The target was a chorismate mutase domain-containing protein from the Terrabacteria group, and the sequence used may represent just one domain of it.

Target sequence: MNLDELRAEIDRIDKDMMELFKKRMHVSFLIGQYKKEHQLPVLDLKRESELLEKRKQALHDDGLWPLYKEFIQEVMRLSKVNQQ

The site combined a helical surface with a neighbouring loop, and the starting design was a 78-residue minibinder.

Starting sequence: SREEQDELDEGVLDLIAIARRDVDRWSAADLEFALKEARRIFRTTKSPRQRRRARENLRWLYRNAPAVRRRAAAKAAQ

Predicted complex (target, then binder):
Amino acid sequence: MNLDELRAEIDRIDKDMMELFKKRMHVSFLIGQYKKEHQLPVLDLKRESELLEKRKQALHDDGLWPLYKEFIQEVMRLSKVNQQ
Amino acid sequence: SREEQDELDEGVLDLIAIARRDVDRWSAADLEFALKEARRIFRTTKSPRQRRRARENLRWLYRNAPAVRRRAAAKAAQ
Repeated sequence: MNLDELRAEIDRIDKDMMELFKKRMHVSFLIGQYKKEHQLPVLDLKRESELLEKRKQALHDDGLWPLYKEFIQEVMRLSKVNQQ
Repeated sequence: SREEQDELDEGVLDLIAIARRDVDRWSAADLEFALKEARRIFRTTKSPRQRRRARENLRWLYRNAPAVRRRAAAKAAQ
């Protein structure tokens, strides 16, 4: 497989990632509205920590976990920014 | 189990450290939740390292609490 073909594969993956990001941020915004209406904190640190542990097990890849952890923690941070 | 709880608590401390980057956006409820979790970990952990991490988070939270509360009060007045 040549470089142009590999770049085209990345472009296809990136399109899917962008659509999932939009969906995730929309849901995050709705959660933020719910939290505001019920005077709940945006930070839900215990639940978020439980989710991270669950995702570590689901990833099942010790080599990728340090990279994926940084990725998902940043996505979770941006989701909270969008709720605030 | 204690080991499972220590792992979850480590994650909580990691998440507080990340959330600190956006402290200007915190509500008073966010501050109180972070304080509650850091205090719980400080009181209950048997790991000296985790206790040091919880204490460092508490020091930061206490230092920043007045500013968070002032911003929350200013927003309520508008």

The binder's first helix lay against target residues including L45, S49, L52 and R77, while its second helix met the target loop around P41, V42 and L43. All structures and binding outcomes here came from prediction, and none was measured. At each step, a script made substitutions in the best binder so far, called the reference, and the variant was compared with it.

## Step 1: E7->G and D30->V

Binder E7 sat near the similarly charged target E53. Binder D30 rested against target P41, V42 and L43, hydrogen bonding to the backbone of V42 and L43. The variant came out far behind in the prediction and could not be placed reliably on the target. Valine's side chain cannot make those bonds, and glycine may have loosened the first helix.

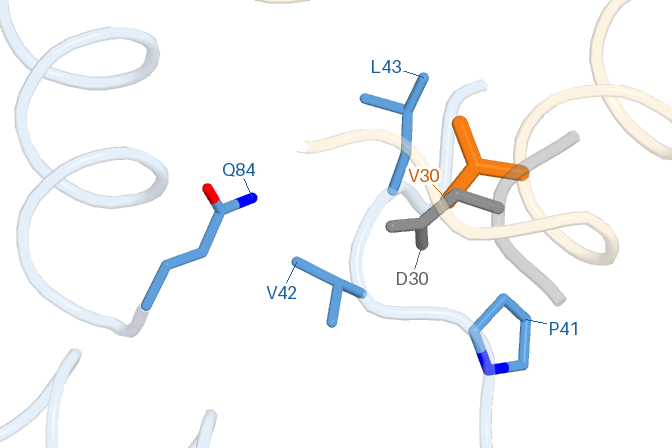
D30->V near target P41, V42 and L43, with the old side chain gray, the new one orange and target residues blue. Here and below, any dashes link polar atoms that lie close in one sampled model; the text goes by what most predictions agree on, which may be fewer bonds.

## Step 2: G11->H and D30->L

Binder G11 only grazed target S49, while D30 bonded to the target loop. These substitutions were predicted to destabilize the complex greatly, leaving no dependable arrangement. Leucine resembles aspartate in shape but lacks its oxygens, so lost hydrogen bonds were a plausible cause, though histidine may have contributed.

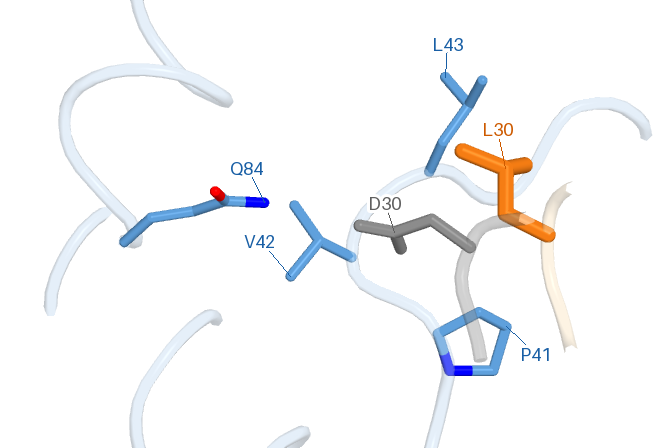
D30->L beside target P41, V42 and L43.

## Step 3: I16->L and D30->W

Binder I16 leaned on target L45, and D30 met the backbone of target V42 and L43. The prediction put this pair far behind, with its position uncertain. Replacing a small acid with a bulky ring system was probably more disruptive than exchanging similar hydrocarbons.

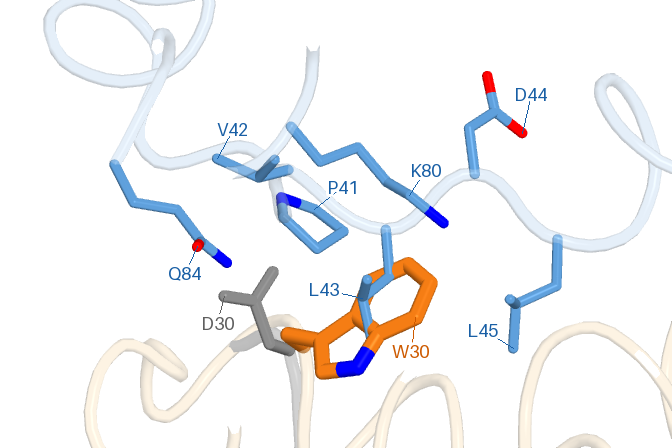
D30->W overlaid on the reference pose, near target P41 through L45.

## Step 4: E7->K and L8->Y

Binder E7 neighboured target E53. Binder L8 touched target E50 and E53, and its backbone hydrogen bonded to target S49. A large destabilization was predicted, and no trustworthy pose emerged. Lysine might suit this acidic patch, but any benefit was perhaps outweighed by a poorly fitting tyrosine.

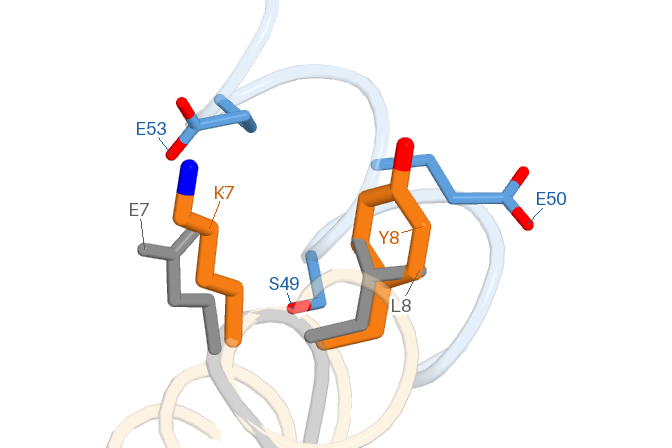
L8->Y and E7->K with target S49, E50 and E53.

## Step 5: L15->R and A19->E

Binder L15 nestled among target E48, S49 and L52, and A19 touched target L43. This design came out behind in the prediction. Its contacts were unresolved, but moving charges into packed positions probably carried a cost, since charged groups resist giving up water.

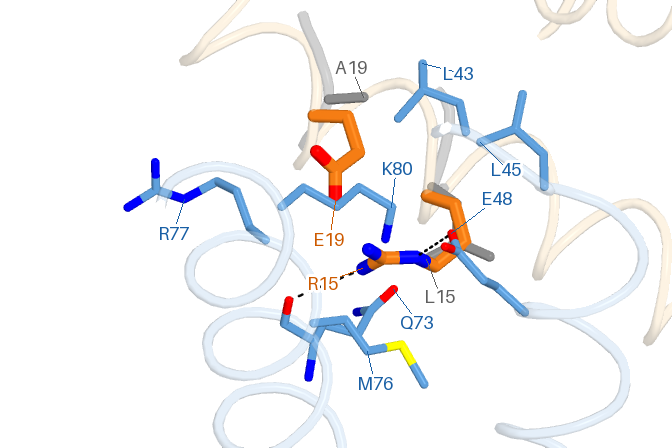
L15->R and A19->E near target L43, L45, E48 and R77.

## Step 6: G11->S and I16->L

Binder G11 made scant contact with target S49, and I16 lay against target L45. The variant finished about level in the prediction and was not kept. The new S11 rested on target S49 and L16 preserved the L45 contact, while binder L8 lost touch with target E53. Both substitutions seemed tolerated, pointing toward D30->W as the problem in step 3.

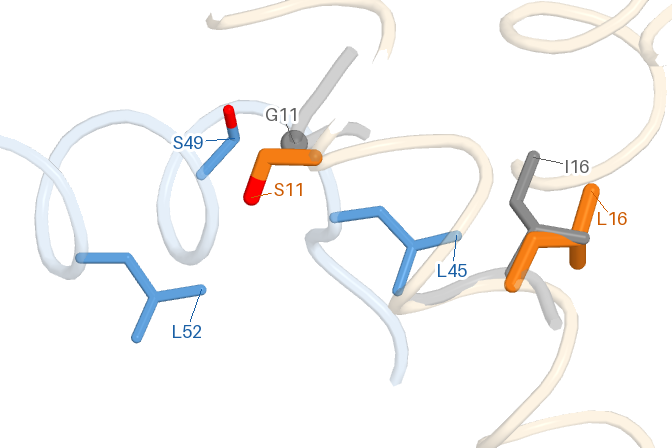
G11->S and I16->L with target L45, S49 and L52.

## Step 7: L8->R and D22->Y

Binder L8 lay against target E50 and E53. Binder D22 touched target V81 and formed a salt bridge with target R77. The complex was predicted to be much less stable, with no clear placement. Altered leucine packing or the missing charge pair could have been responsible; nearby acids did not guarantee a benefit from arginine.

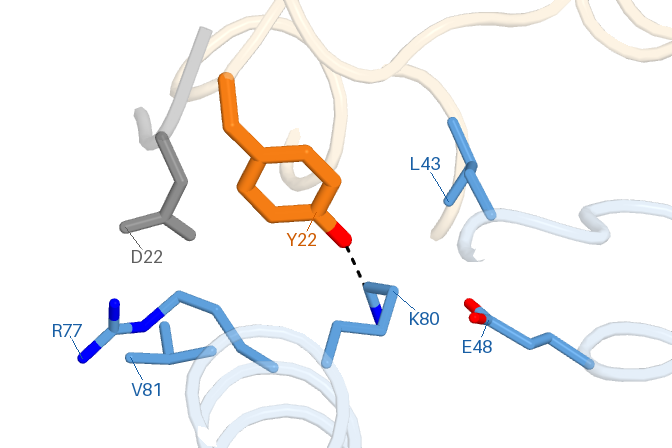
D22->Y near target R77, K80 and V81.

## Step 8: R25->P and D30->E

Binder R25 contacted target V81 and Q84, and D30 engaged the target loop backbone. The pair fell far behind in the prediction and gave no reliable interface. Proline may have distorted the end of the first helix, while glutamate, despite keeping the charge, may have reached too far for the loop's hydrogen bonds.

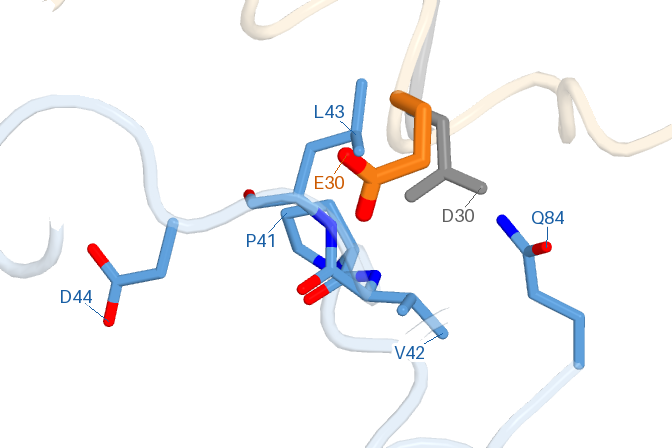
D30->E overlaid on the reference pose, beside target P41 through D44.

## Step 9: L8->H and L15->Y

Binder L8 met target E50 and E53, and L15 met target E48, S49 and L52. Replacing both was predicted to destabilize the complex severely. The geometry remained uncertain, but flat, partly polar rings may have fitted poorly where branched leucines had sat.

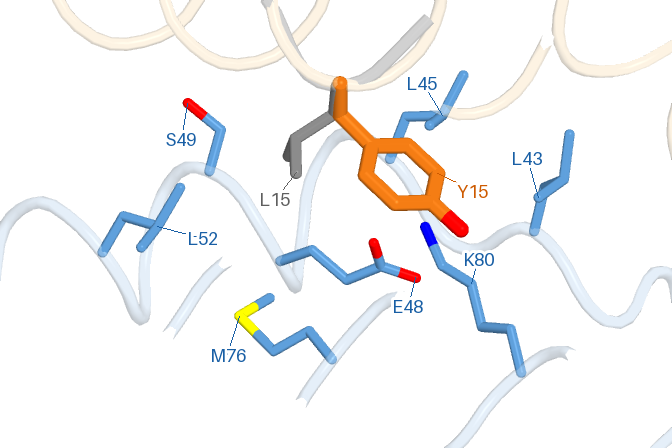
L15->Y overlaid on the reference pose, near target E48, S49 and L52.

## Step 10: I16->Y and R25->N

Binder I16 touched target L45, while R25 reached target V81 and Q84. In the prediction, the variant came out behind and lacked a convincing pose. Tyrosine might have crowded L45, or asparagine might have been too short to replace arginine's packing.

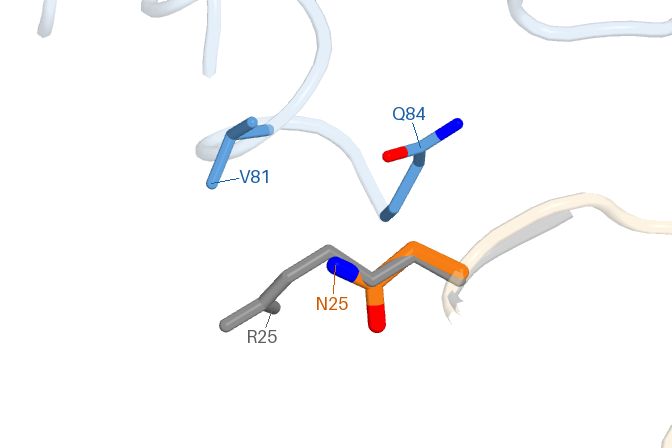
R25->N overlaid on the reference pose, with target V81 and Q84.

## Step 11: V12->Y and R21->Y

Binder V12 sat on target L45. Binder R21 formed a salt bridge with target E74 and lay against target R77 despite their shared charge. The predicted destabilization was large, and new contacts could not be assigned. Extra bulk at position 12 and the lost charge pair were both plausible causes.

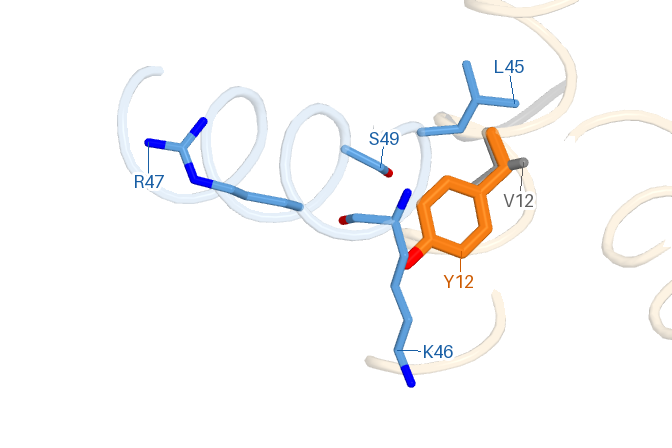
V12->Y overlaid on the reference pose, near target L45, K46, R47 and S49.

## Step 12: D14->H and D22->E

Binder D14 and D22 formed salt bridges with target K69 and R77, respectively. This variant landed far behind in the prediction, without a settled placement. Histidine removed the negative charge facing K69, and the longer glutamate may have met R77 awkwardly, but their effects could not be separated.

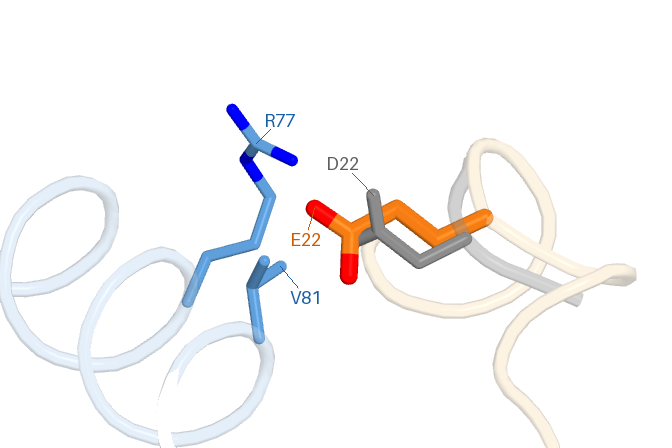
D22->E overlaid on the reference pose, with target R77 and V81.

## Step 13: E7->Y and F33->W

Binder E7 lay near target E53, and F33 covered target P41, L43, D44 and L45. Together, the substitutions were predicted to destabilize the complex sharply, and no credible pose resulted. Tryptophan may have been hard to fit against the loop in the existing orientation, although the tyrosine could also have mattered.

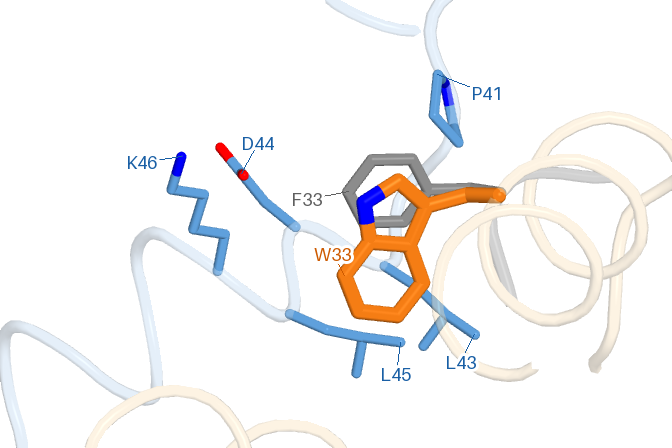
F33->W overlaid on the reference pose, near target P41, L43, D44 and L45.

## Step 14: L8->S and D14->E

Binder L8 rested against target E50 and E53, while D14 paired with target K69. The prediction placed this design behind the reference, with its interface undefined. Serine probably offered too little packing surface, and lengthening the acid may have disturbed the salt bridge.

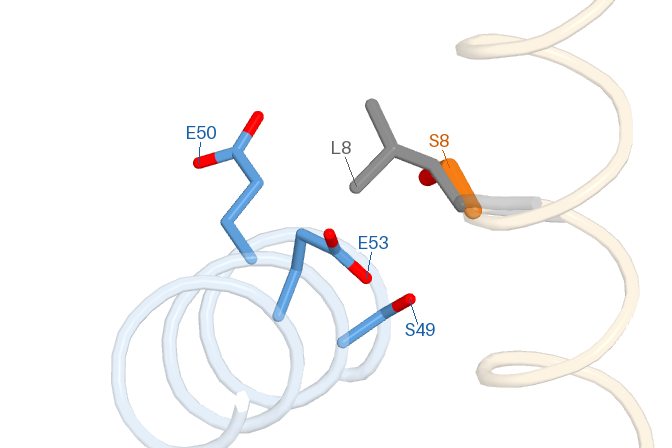
L8->S beside target S49, E50 and E53.

## Step 15: I16->Y and D22->Q

Binder I16 contacted target L45, and D22 paired with target R77. A much less stable complex was predicted, with no firm orientation. As in step 10, tyrosine may have been too large at position 16, and neutral glutamate also gave up the salt bridge.

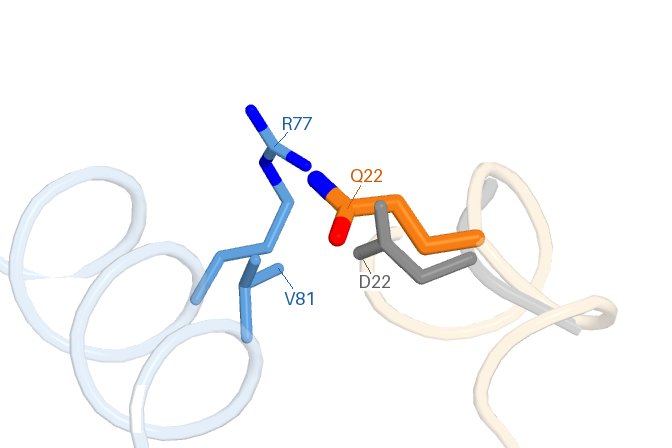
D22->Q overlaid on the reference pose, with target R77 and V81.

## Step 16: D22->F and F33->W

Binder D22 met target R77 and V81, and F33 spanned target P41, L43, D44 and L45. The variant came out roughly even in the prediction, so the starting design remained the reference.

The binder shifted: F22 lay against target R77, K80 and V81, and W33 against target L45, K46 and S49. Binder E7 left target E53 for a salt bridge with K56, and the backbone of binder G11 hydrogen bonded to target Q73. Binder L8 lost its bond to target S49 and its contact with E50. The new contacts apparently offset the losses, suggesting that the D22 salt bridge was replaceable in another pose.

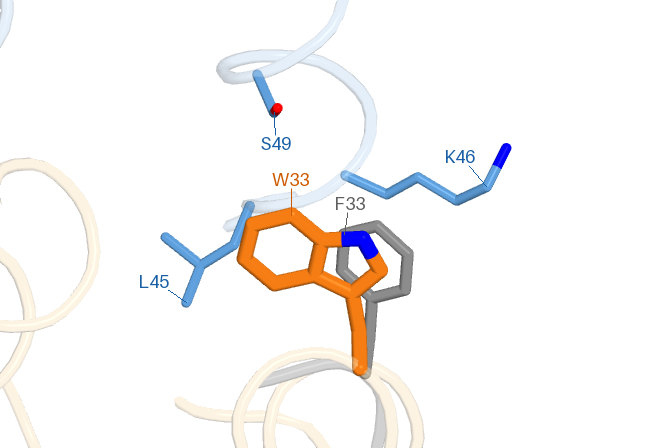
F33->W with target L45, K46 and S49, showing the old binder overlaid on the new pose.

## Step 17: L8->E and D14->L

Binder L8 touched target E50 and E53, and D14 formed a charge pair with target K69. The result was far behind in the prediction, with no dependable contacts. Glutamate may have been repelled by the acidic patch, while leucine could not maintain the salt bridge.

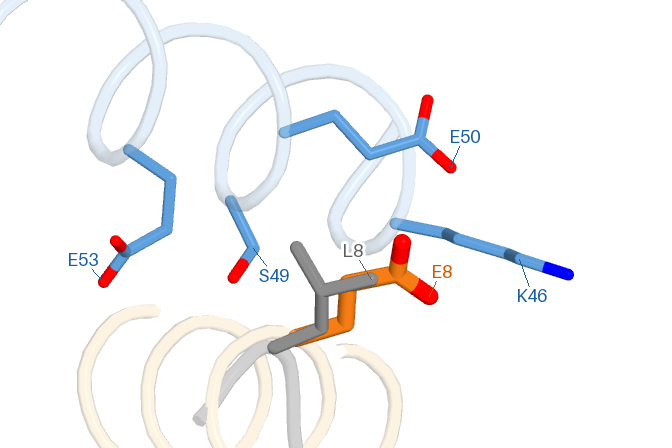
L8->E overlaid on the reference pose, near target K46, S49, E50 and E53.

## Step 18: A29->L and N57->H

Binder A29 touched only target P41, and N57, in the binder's third helix, had no lasting contact with the target. The pair was predicted to stabilize the complex greatly, and both substitutions entered the new reference. L29 reached target Q39 and L40 as well as P41, while H57 still had no consistent partner. Broader coverage of the loop by leucine was the likelier explanation, although neither substitution was tested alone.

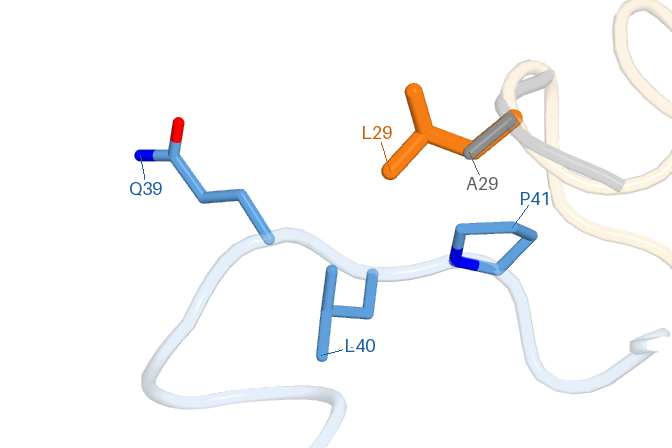
A29->L with target Q39, L40 and P41.

## Step 19: G11->L and F33->E

Binder G11 just brushed target S49, and F33 lay across target P41, L43, D44 and L45. This variant came out far ahead of the step 18 design in the prediction and became the reference.

L11 settled against target S49 and L52. E33 retained contact with target P41, L43 and L45 and added a hydrogen bond to the L45 backbone, despite approaching the negative target D44. Binder L8 exchanged its backbone bond to target S49 for packing against it. Filling the space beside glycine and bonding to the target backbone could each have helped, but their shares were unknown.

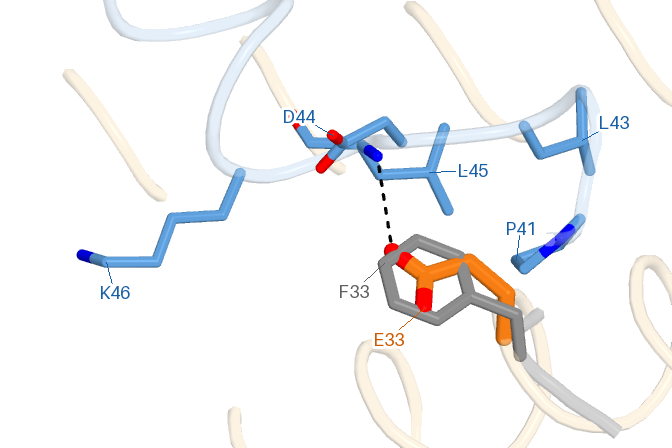
F33->E beside target P41, L43, D44 and L45.

## The final design

The best design overall came from step 19 and carried G11->L, A29->L, F33->E and N57->H. It came out far ahead of the start in the prediction, with a confidently modelled interface that also included a salt bridge from binder E7 to target K56 and contact between binder E37 and target L45.

Final sequence: SREEQDELDELVLDLIAIARRDVDRWSALDLEEALKEARRIFRTTKSPRQRRRAREHLRWLYRNAPAVRRRAAAKAAQ

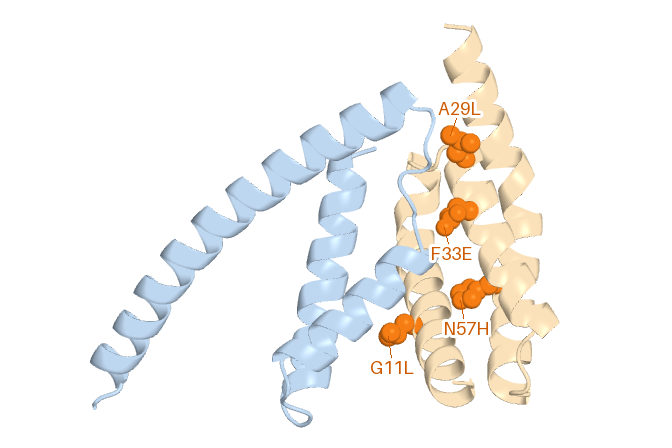
The final complex, with the target pale blue, the binder pale orange and side chains changed from the start as orange spheres.

## What the target wanted from a binder

Along the binder's first helix, the predictions favored aliphatic side chains: L8, L11 and L15 against the target helix around S49 and L52, V12 and I16 against target L45, and A19 against target L43. Charged residues bordered this strip, with binder E7, D14, R21 and D22 pairing with target K56, K69, E74 and R77, respectively.

On the second helix, they favored leucine at position 29 to cover target Q39 through P41, together with side chains able to accept hydrogen bonds from the target backbone: D30 at target V42 and L43, and E33 at target L45.

The predictions argued against replacing binder D30, L8, D14 or L15, or putting tyrosine at positions 12 and 16. Even variants that lengthened aspartate to glutamate fell behind. Because substitutions always came in pairs, these preferences for individual positions remained inferences.